The target is ribonuclease VapC from Actinomycetes, or possibly one domain of it.

Target sequence: MLIVDTGPLVALLNQNDPDHESCADLLESHDGELLITPYVLTETCYLLAKYVSPDAEINLVEAISAGDLVQTTTEQDDLARMVELMKQYRGFPLGIADASVIALAERFKVSSVATLDHHHFHAITPRHTTALTLLP

Its site combines two short helical stretches, the adjoining loops and the edge of a strand. A 64-residue minibinder meets this surface with two helices.

Starting design: SELEALREQLMALIVEFEEVLKEIQAAGPNASPEQKERLRELRAQKDELFEKMNAVEDEEEAQQ

Below, every residue numbered 87 or higher belongs to the target. The binder's first helix mainly faces His119, His122 and Ala123, while its second runs past Thr130 and Thr125 toward the stretch from Lys87 to Phe92. All structures and binding effects are computed, not measured, and may be mistaken. Each round alters the incumbent, the best design so far.

Does changing leucine 10 to tryptophan and asparagine 54 to aspartate make a poorer binder? Yes, it is predicted to, so the starting design stays. The binder's Trp10 settles against Phe92 and Ala123, but Asp54 loses asparagine's hydrogen bonds to the Lys87 and Gln88 backbone. Although hydrogen bonds appear elsewhere, Phe50 leaves Ala123, Met53 leaves Gly91, and Glu57 loses its salt bridge to Arg90. Either replacement could be responsible.

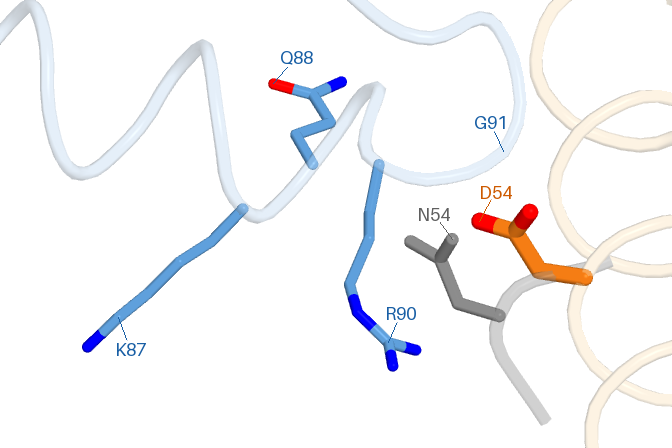
Asparagine 54 (old side chain, gray) to aspartate (new, orange), with target Lys87, Gln88, Arg90 and Gly91 in blue. These views use one predicted model apiece and draw its polar contacts as dashes; the description keeps to bonds found in a majority of the models.

Does isoleucine 14 to valine send binding up, down or nowhere? Up, in the prediction, and this variant becomes the incumbent. Both side chains reach from the first helix to His119 and Ala123, so the contacts do not explain the gain. Valine, one carbon smaller and still nonpolar, may simply fit more comfortably.

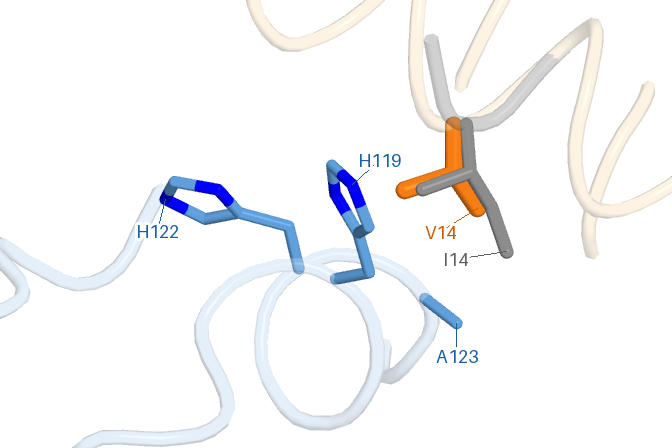
Isoleucine 14 to valine, with target His119, His122 and Ala123.

Is arginine 43 to tyrosine predicted to strengthen or weaken binding? To weaken it, so arginine stays. This second-helix position keeps its hydrogen bond to the Thr130 backbone, but its packing shifts from Thr130 to Thr125 and Pro126. The binder's Phe17 also loses Ala131, suggesting that the ring disturbs the fit along this loop.

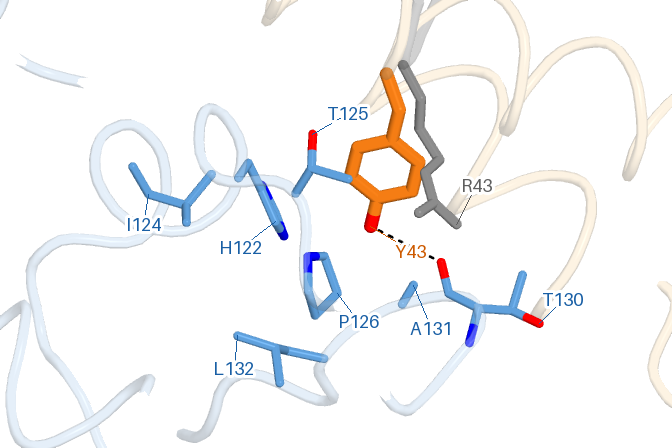
Arginine 43 to tyrosine, with target residues including Thr125, Pro126 and Thr130.

Do valine 14 to tyrosine and lysine 46 to tyrosine give a stronger binder? No, the predicted binding is far weaker, and both are dropped. In the incumbent, Val14 and Lys46 both touch Ala123, and Lys46 hydrogen-bonds to the His122 backbone. The variant cannot be placed reliably on the target, so crowding by two large rings is only a guess.

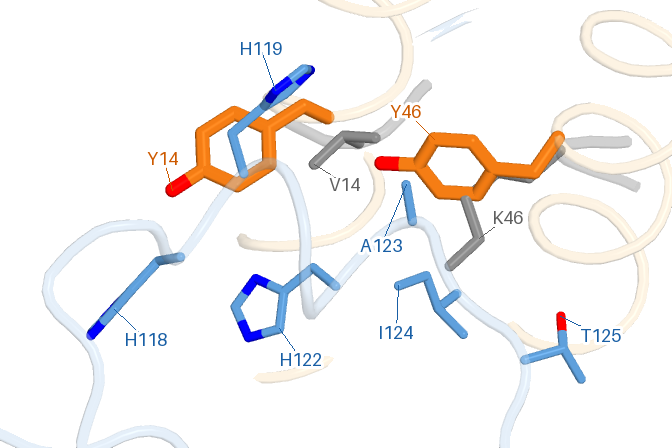
Valine 14 to tyrosine and lysine 46 to tyrosine, with target residues including His119, His122 and Ala123.

Is the variant with valine 14 to threonine a poorer binder? Yes, as modelled, so valine remains. Threonine keeps the contacts with His119 and Ala123 and adds His122. Since it resembles valine in shape, the likely cost lies in burying a hydroxyl where a methyl group sat.

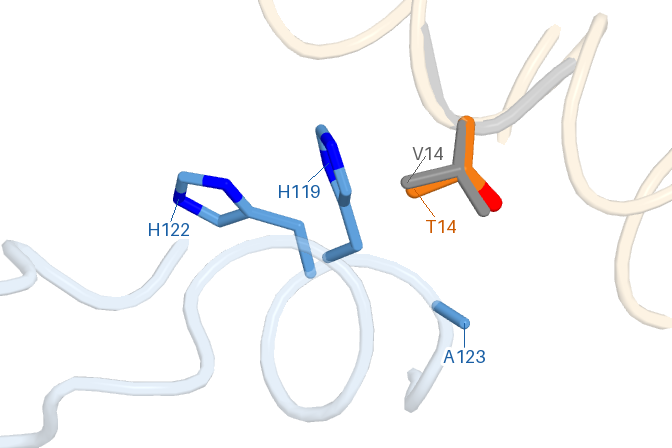
Valine 14 to threonine, with target His119, His122 and Ala123.

With glutamate 57 to leucine, is binding up, down or flat? Predicted binding goes up, and Leu57 joins the incumbent. Near the end of the second helix, glutamate both lies against Arg90 and forms a salt bridge with it; leucine keeps only the packing. An exposed salt bridge can be worth little, and leucine may better suit the arginine's hydrocarbon stem.

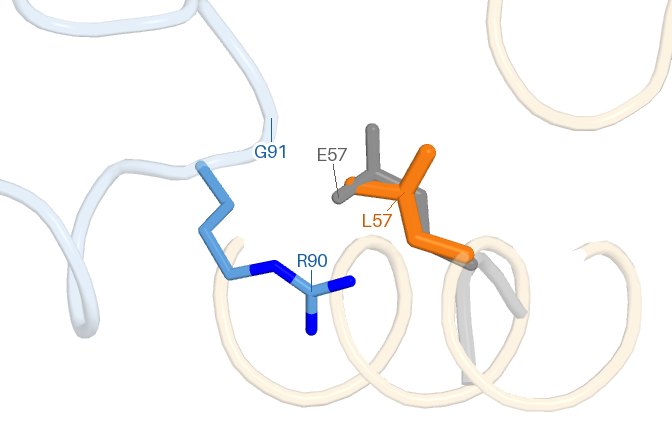
Glutamate 57 to leucine, with target Arg90 and Gly91.

Do glutamate 18 to tyrosine and arginine 43 to alanine strengthen or weaken binding? They are predicted to weaken it, and neither is kept. Tyr18 still rests on His122 but lacks glutamate's hydrogen bonds to His119 and His122. Ala43 gives up Thr130 and only grazes Thr125, while the binder's Leu21 loses His122. With losses at both positions, the cost cannot be assigned to one.

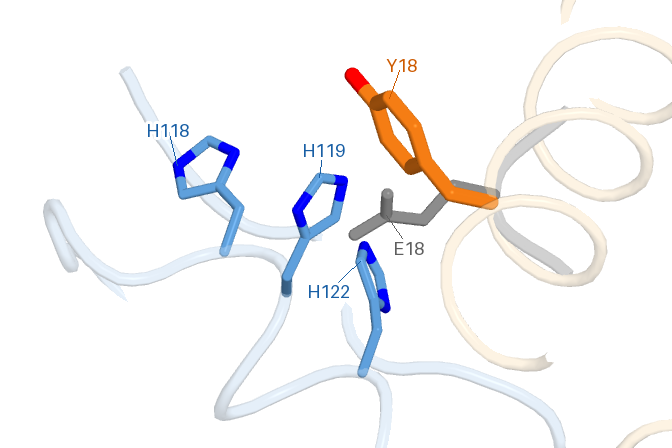
Glutamate 18 to tyrosine, with target His118, His119 and His122.

Does aspartate 47 to glutamate make a stronger binder? No, it is expected to bind about as well, and the incumbent stands. The longer second-helix side chain keeps its hydrogen bond to Thr125, adds others to Gln88 and Tyr89, and leans on Tyr89. The binder's Arg43 meanwhile lets go of Thr130, which may cancel the gain.

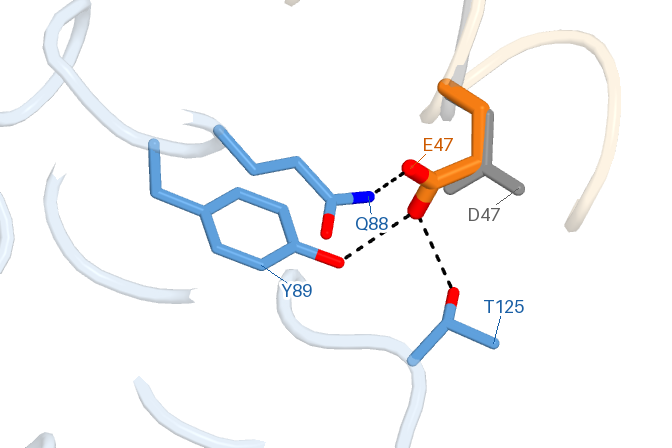
Aspartate 47 to glutamate, with target Gln88, Tyr89 and Thr125.

Is binding poorer after lysine 46 to histidine? No, it is computed to be equivalent, and lysine stays. Histidine only brushes His122 and Ala123, losing lysine's backbone hydrogen bond, and the binder's Val14, Phe17 and Leu39 each shed a contact. New contacts from Arg43 to the Ile124 backbone and Thr125 may compensate.

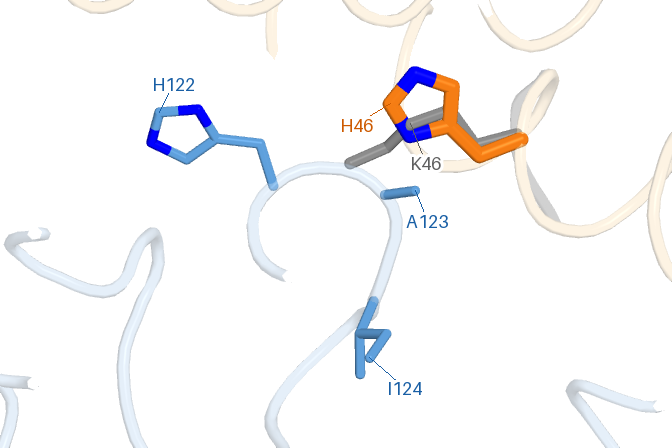
Lysine 46 to histidine, with target His122, Ala123 and Ile124.

Up, down or flat for aspartate 47 to glutamine with lysine 52 to glutamine? Flat, by prediction, so neither is adopted. Gln47 loses the hydrogen bond to Thr125, and position 52, also on the second helix, has no lasting target contact either way. That hydrogen bond appears dispensable here.

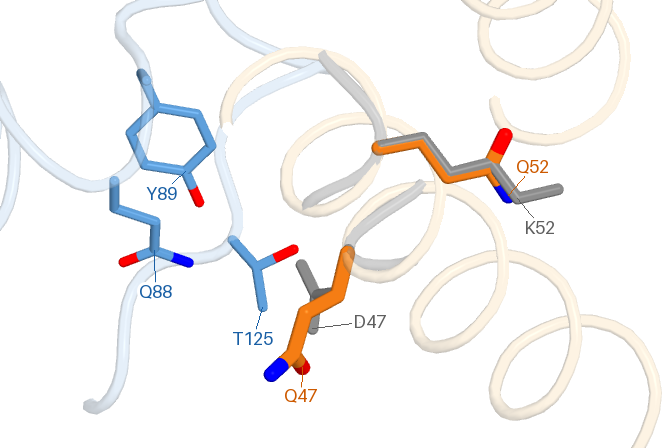
Aspartate 47 to glutamine and lysine 52 to glutamine, with target Gln88, Tyr89 and Thr125.

Do leucine 21 to phenylalanine and arginine 43 to asparagine make a stronger binder? Yes, the prediction is stronger, and both enter the incumbent. On the first helix, Phe21 covers Ala131 and Leu132, where leucine met His122 and Ala131. Asn43 keeps the Thr130 backbone hydrogen bond, shifts its packing to Thr125 and hydrogen-bonds there too, while the binder's Phe50 gains Gly91. A ring on nonpolar residues and a short amide between threonines both seem suitable, but this round cannot separate them.

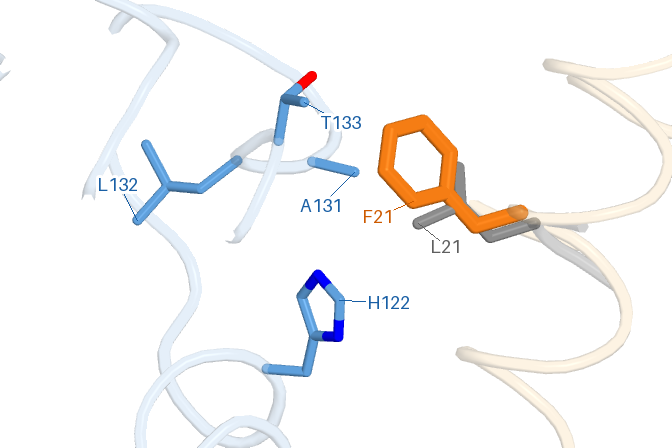
Leucine 21 to phenylalanine, with target His122, Ala131, Leu132 and Thr133.

Does glutamate 18 to methionine give a poorer binder? No, an equivalent one in the model, and glutamate is retained. Methionine trades hydrogen bonds to His119 and His122 for packing against both, and the binder's Phe21 gains His122. Nonpolar contact apparently can substitute for those bonds.

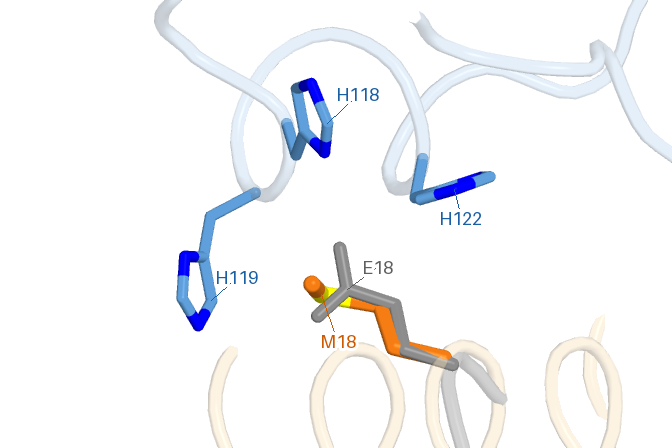
Glutamate 18 to methionine, with target His118, His119 and His122.

Which way does valine 15 to leucine move binding? Predicted binding is flat, and valine stays. Either side chain only skims His119 from the first helix, so the extra carbon probably has little to engage.

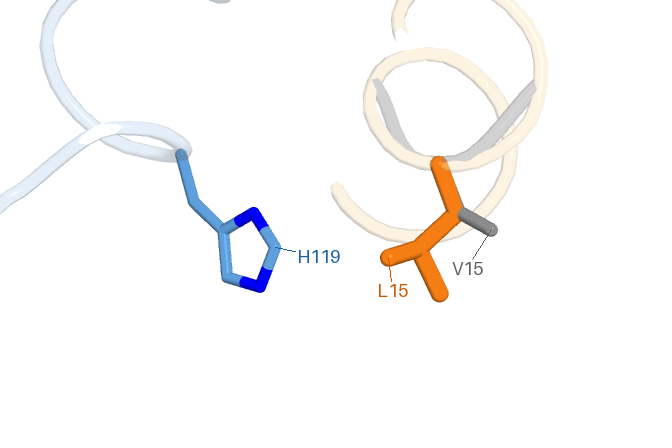
Valine 15 to leucine, with target His119.

Are lysine 46 to glutamate and leucine 57 to lysine predicted to strengthen or weaken binding? To weaken it greatly, and both are discarded. No dependable bound arrangement emerges, so the variant's contacts are unknown. Glutamate cannot donate lysine's hydrogen bond to the His122 backbone, and Lys57 would bring positive charge to where leucine meets Arg90. Either might contribute.

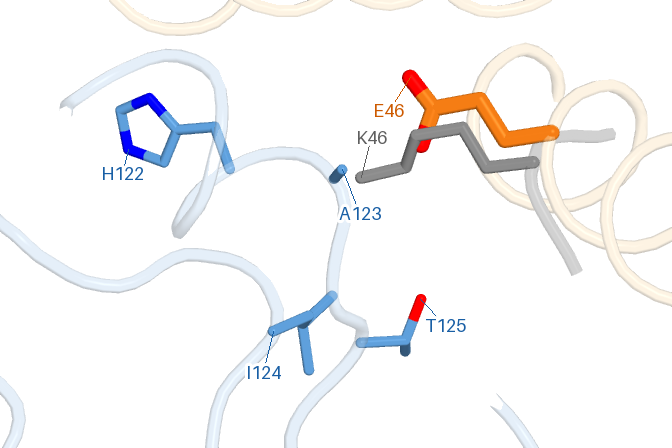
Lysine 46 to glutamate, laid onto the earlier design's pose, with target His122, Ala123, Ile124 and Thr125.

Is the binder stronger with leucine 39 to phenylalanine? No, it is predicted to be weaker, so leucine remains. Both side chains reach Thr130 from the second helix, but with the ring present, Asn43 loses its Thr125 packing and Thr130 hydrogen bond, and Asp47 its bond to Thr125. The added bulk may push the helix off this loop.

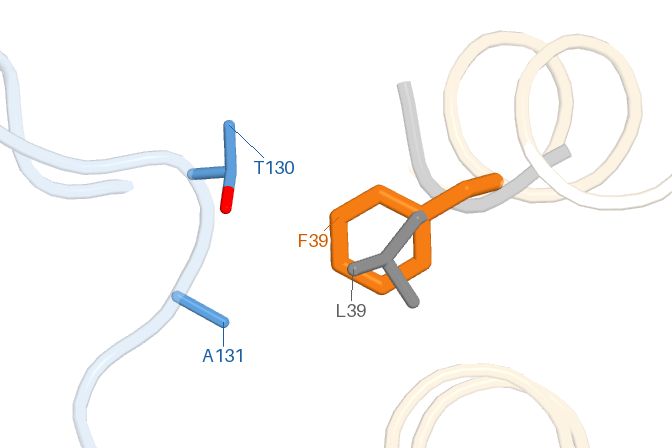
Leucine 39 to phenylalanine, with target Thr130 and Ala131.

Does arginine 40 to lysine make a poorer binder? No, the two are predicted to be equivalent, and arginine stays. Both carry a positive charge and hardly reach Thr130, as fits a position on the rim of the interface.

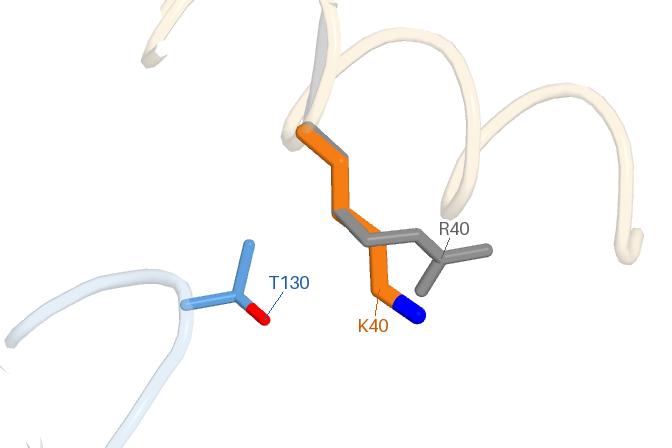
Arginine 40 to lysine, with target Thr130.

Is binding up, down or flat with leucine 10 to tryptophan and leucine 57 to tryptophan? Far down, as computed, and neither is kept. Trp10 adds Phe92 to its Ala123 contact and Trp57 still lies on Arg90, but the binder's Phe50 loses Gly91 and Ala123. Phe50 loses Ala123 in both rounds containing Trp10, hinting at competition for space, though neither isolates that replacement.

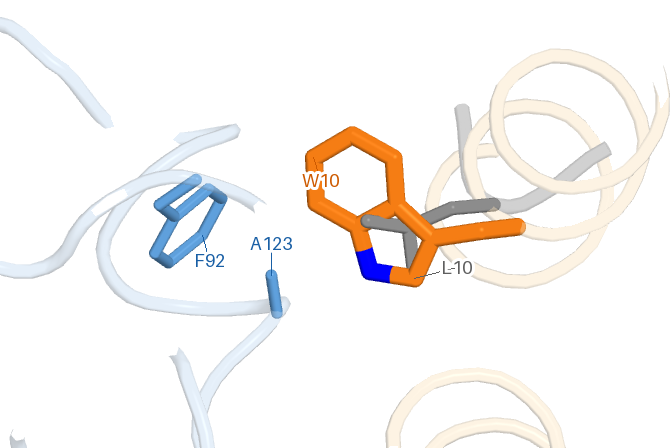
Leucine 10 to tryptophan, with target Phe92 and Ala123.

Does valine 14 to asparagine strengthen or weaken binding? It is predicted to weaken it, so valine stays. Asn14 adds hydrogen bonds to His119 and the Ala123 backbone and touches His122, and the binder's Phe21 and Asn54 gain contacts too. However, Lys46 loses Ala123 and Phe50 loses Gly91. The new bonds may not repay the cost of stripping water from an amide.

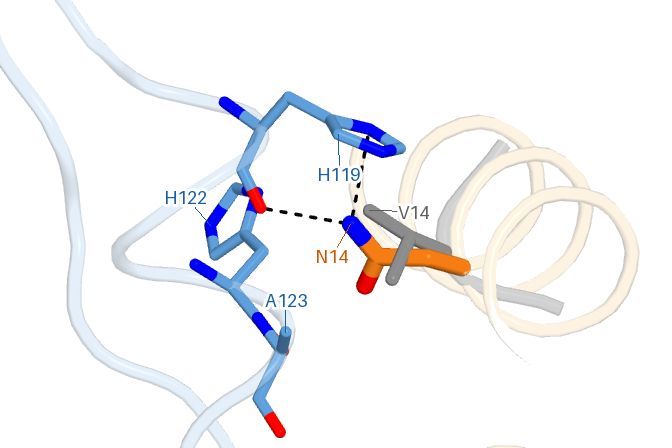
Valine 14 to asparagine, with target His119, His122 and Ala123.

Do glutamine 25 to histidine and asparagine 43 to histidine give a stronger binder? No, a far weaker one by prediction, and the incumbent holds. His25, on the first helix, loses a faint contact with Thr133, and the binder's Met11 leaves His119, while His43 preserves asparagine's contacts with Thr125 and Thr130. These small differences do not explain so large a drop.

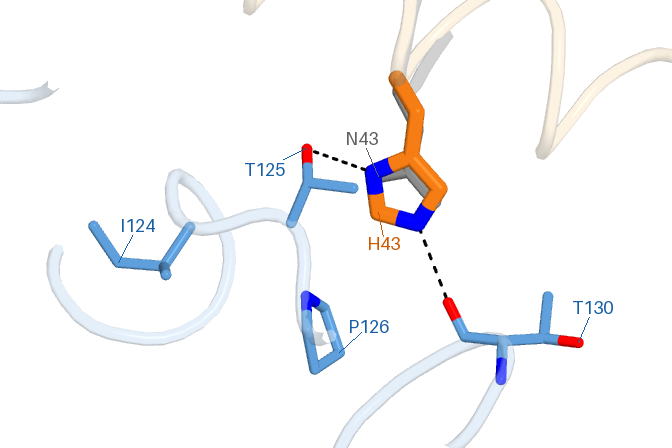
Asparagine 43 to histidine, with target Ile124, Thr125, Pro126 and Thr130.

Which design comes out best? It carries isoleucine 14 to valine, leucine 21 to phenylalanine, arginine 43 to asparagine and glutamate 57 to leucine. It is predicted to bind far better than the starting design, with a confidently modelled interface.

Final design: SELEALREQLMALVVEFEEVFKEIQAAGPNASPEQKERLRELNAQKDELFEKMNAVLDEEEAQQ

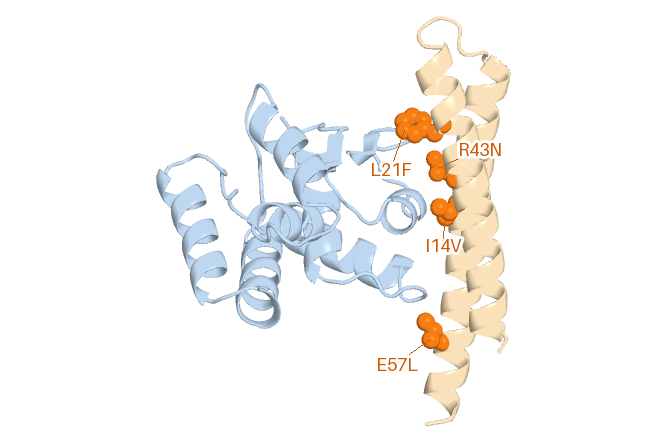
The final complex, with the target pale blue, the binder pale orange and the side chains that differ from the start as orange spheres.

What does this target want from a binder? The predictions favor small, nonpolar Val14 against the target's His119 and Ala123, and leucine over glutamate at position 57 beside Arg90. They also favor, as a pair, aromatic Phe21 on Ala131 and Leu132 and compact, polar Asn43 bonding to Thr125 and Thr130. Around these, the binder's Phe50 covers Tyr89, Gly91, Phe92 and Ala123; Arg7, Lys46 and Asn54 hydrogen-bond to target backbone; and Asp58 and Glu61 form salt bridges with Arg90, though most of these are never varied alone. Positions 15, 18, 40 and 47 tolerate some change without predicted gain, as does 46 with histidine.

The predictions disfavor polar or larger side chains at 14, phenylalanine at 39 and tyrosine at 43. Evidence from paired replacements also counts against tryptophan at 10, histidine at 43, tyrosine or glutamate at 46, and lysine or tryptophan at 57. Extra contacts alone are a poor guide to predicted binding here, especially when neighboring residues lose theirs.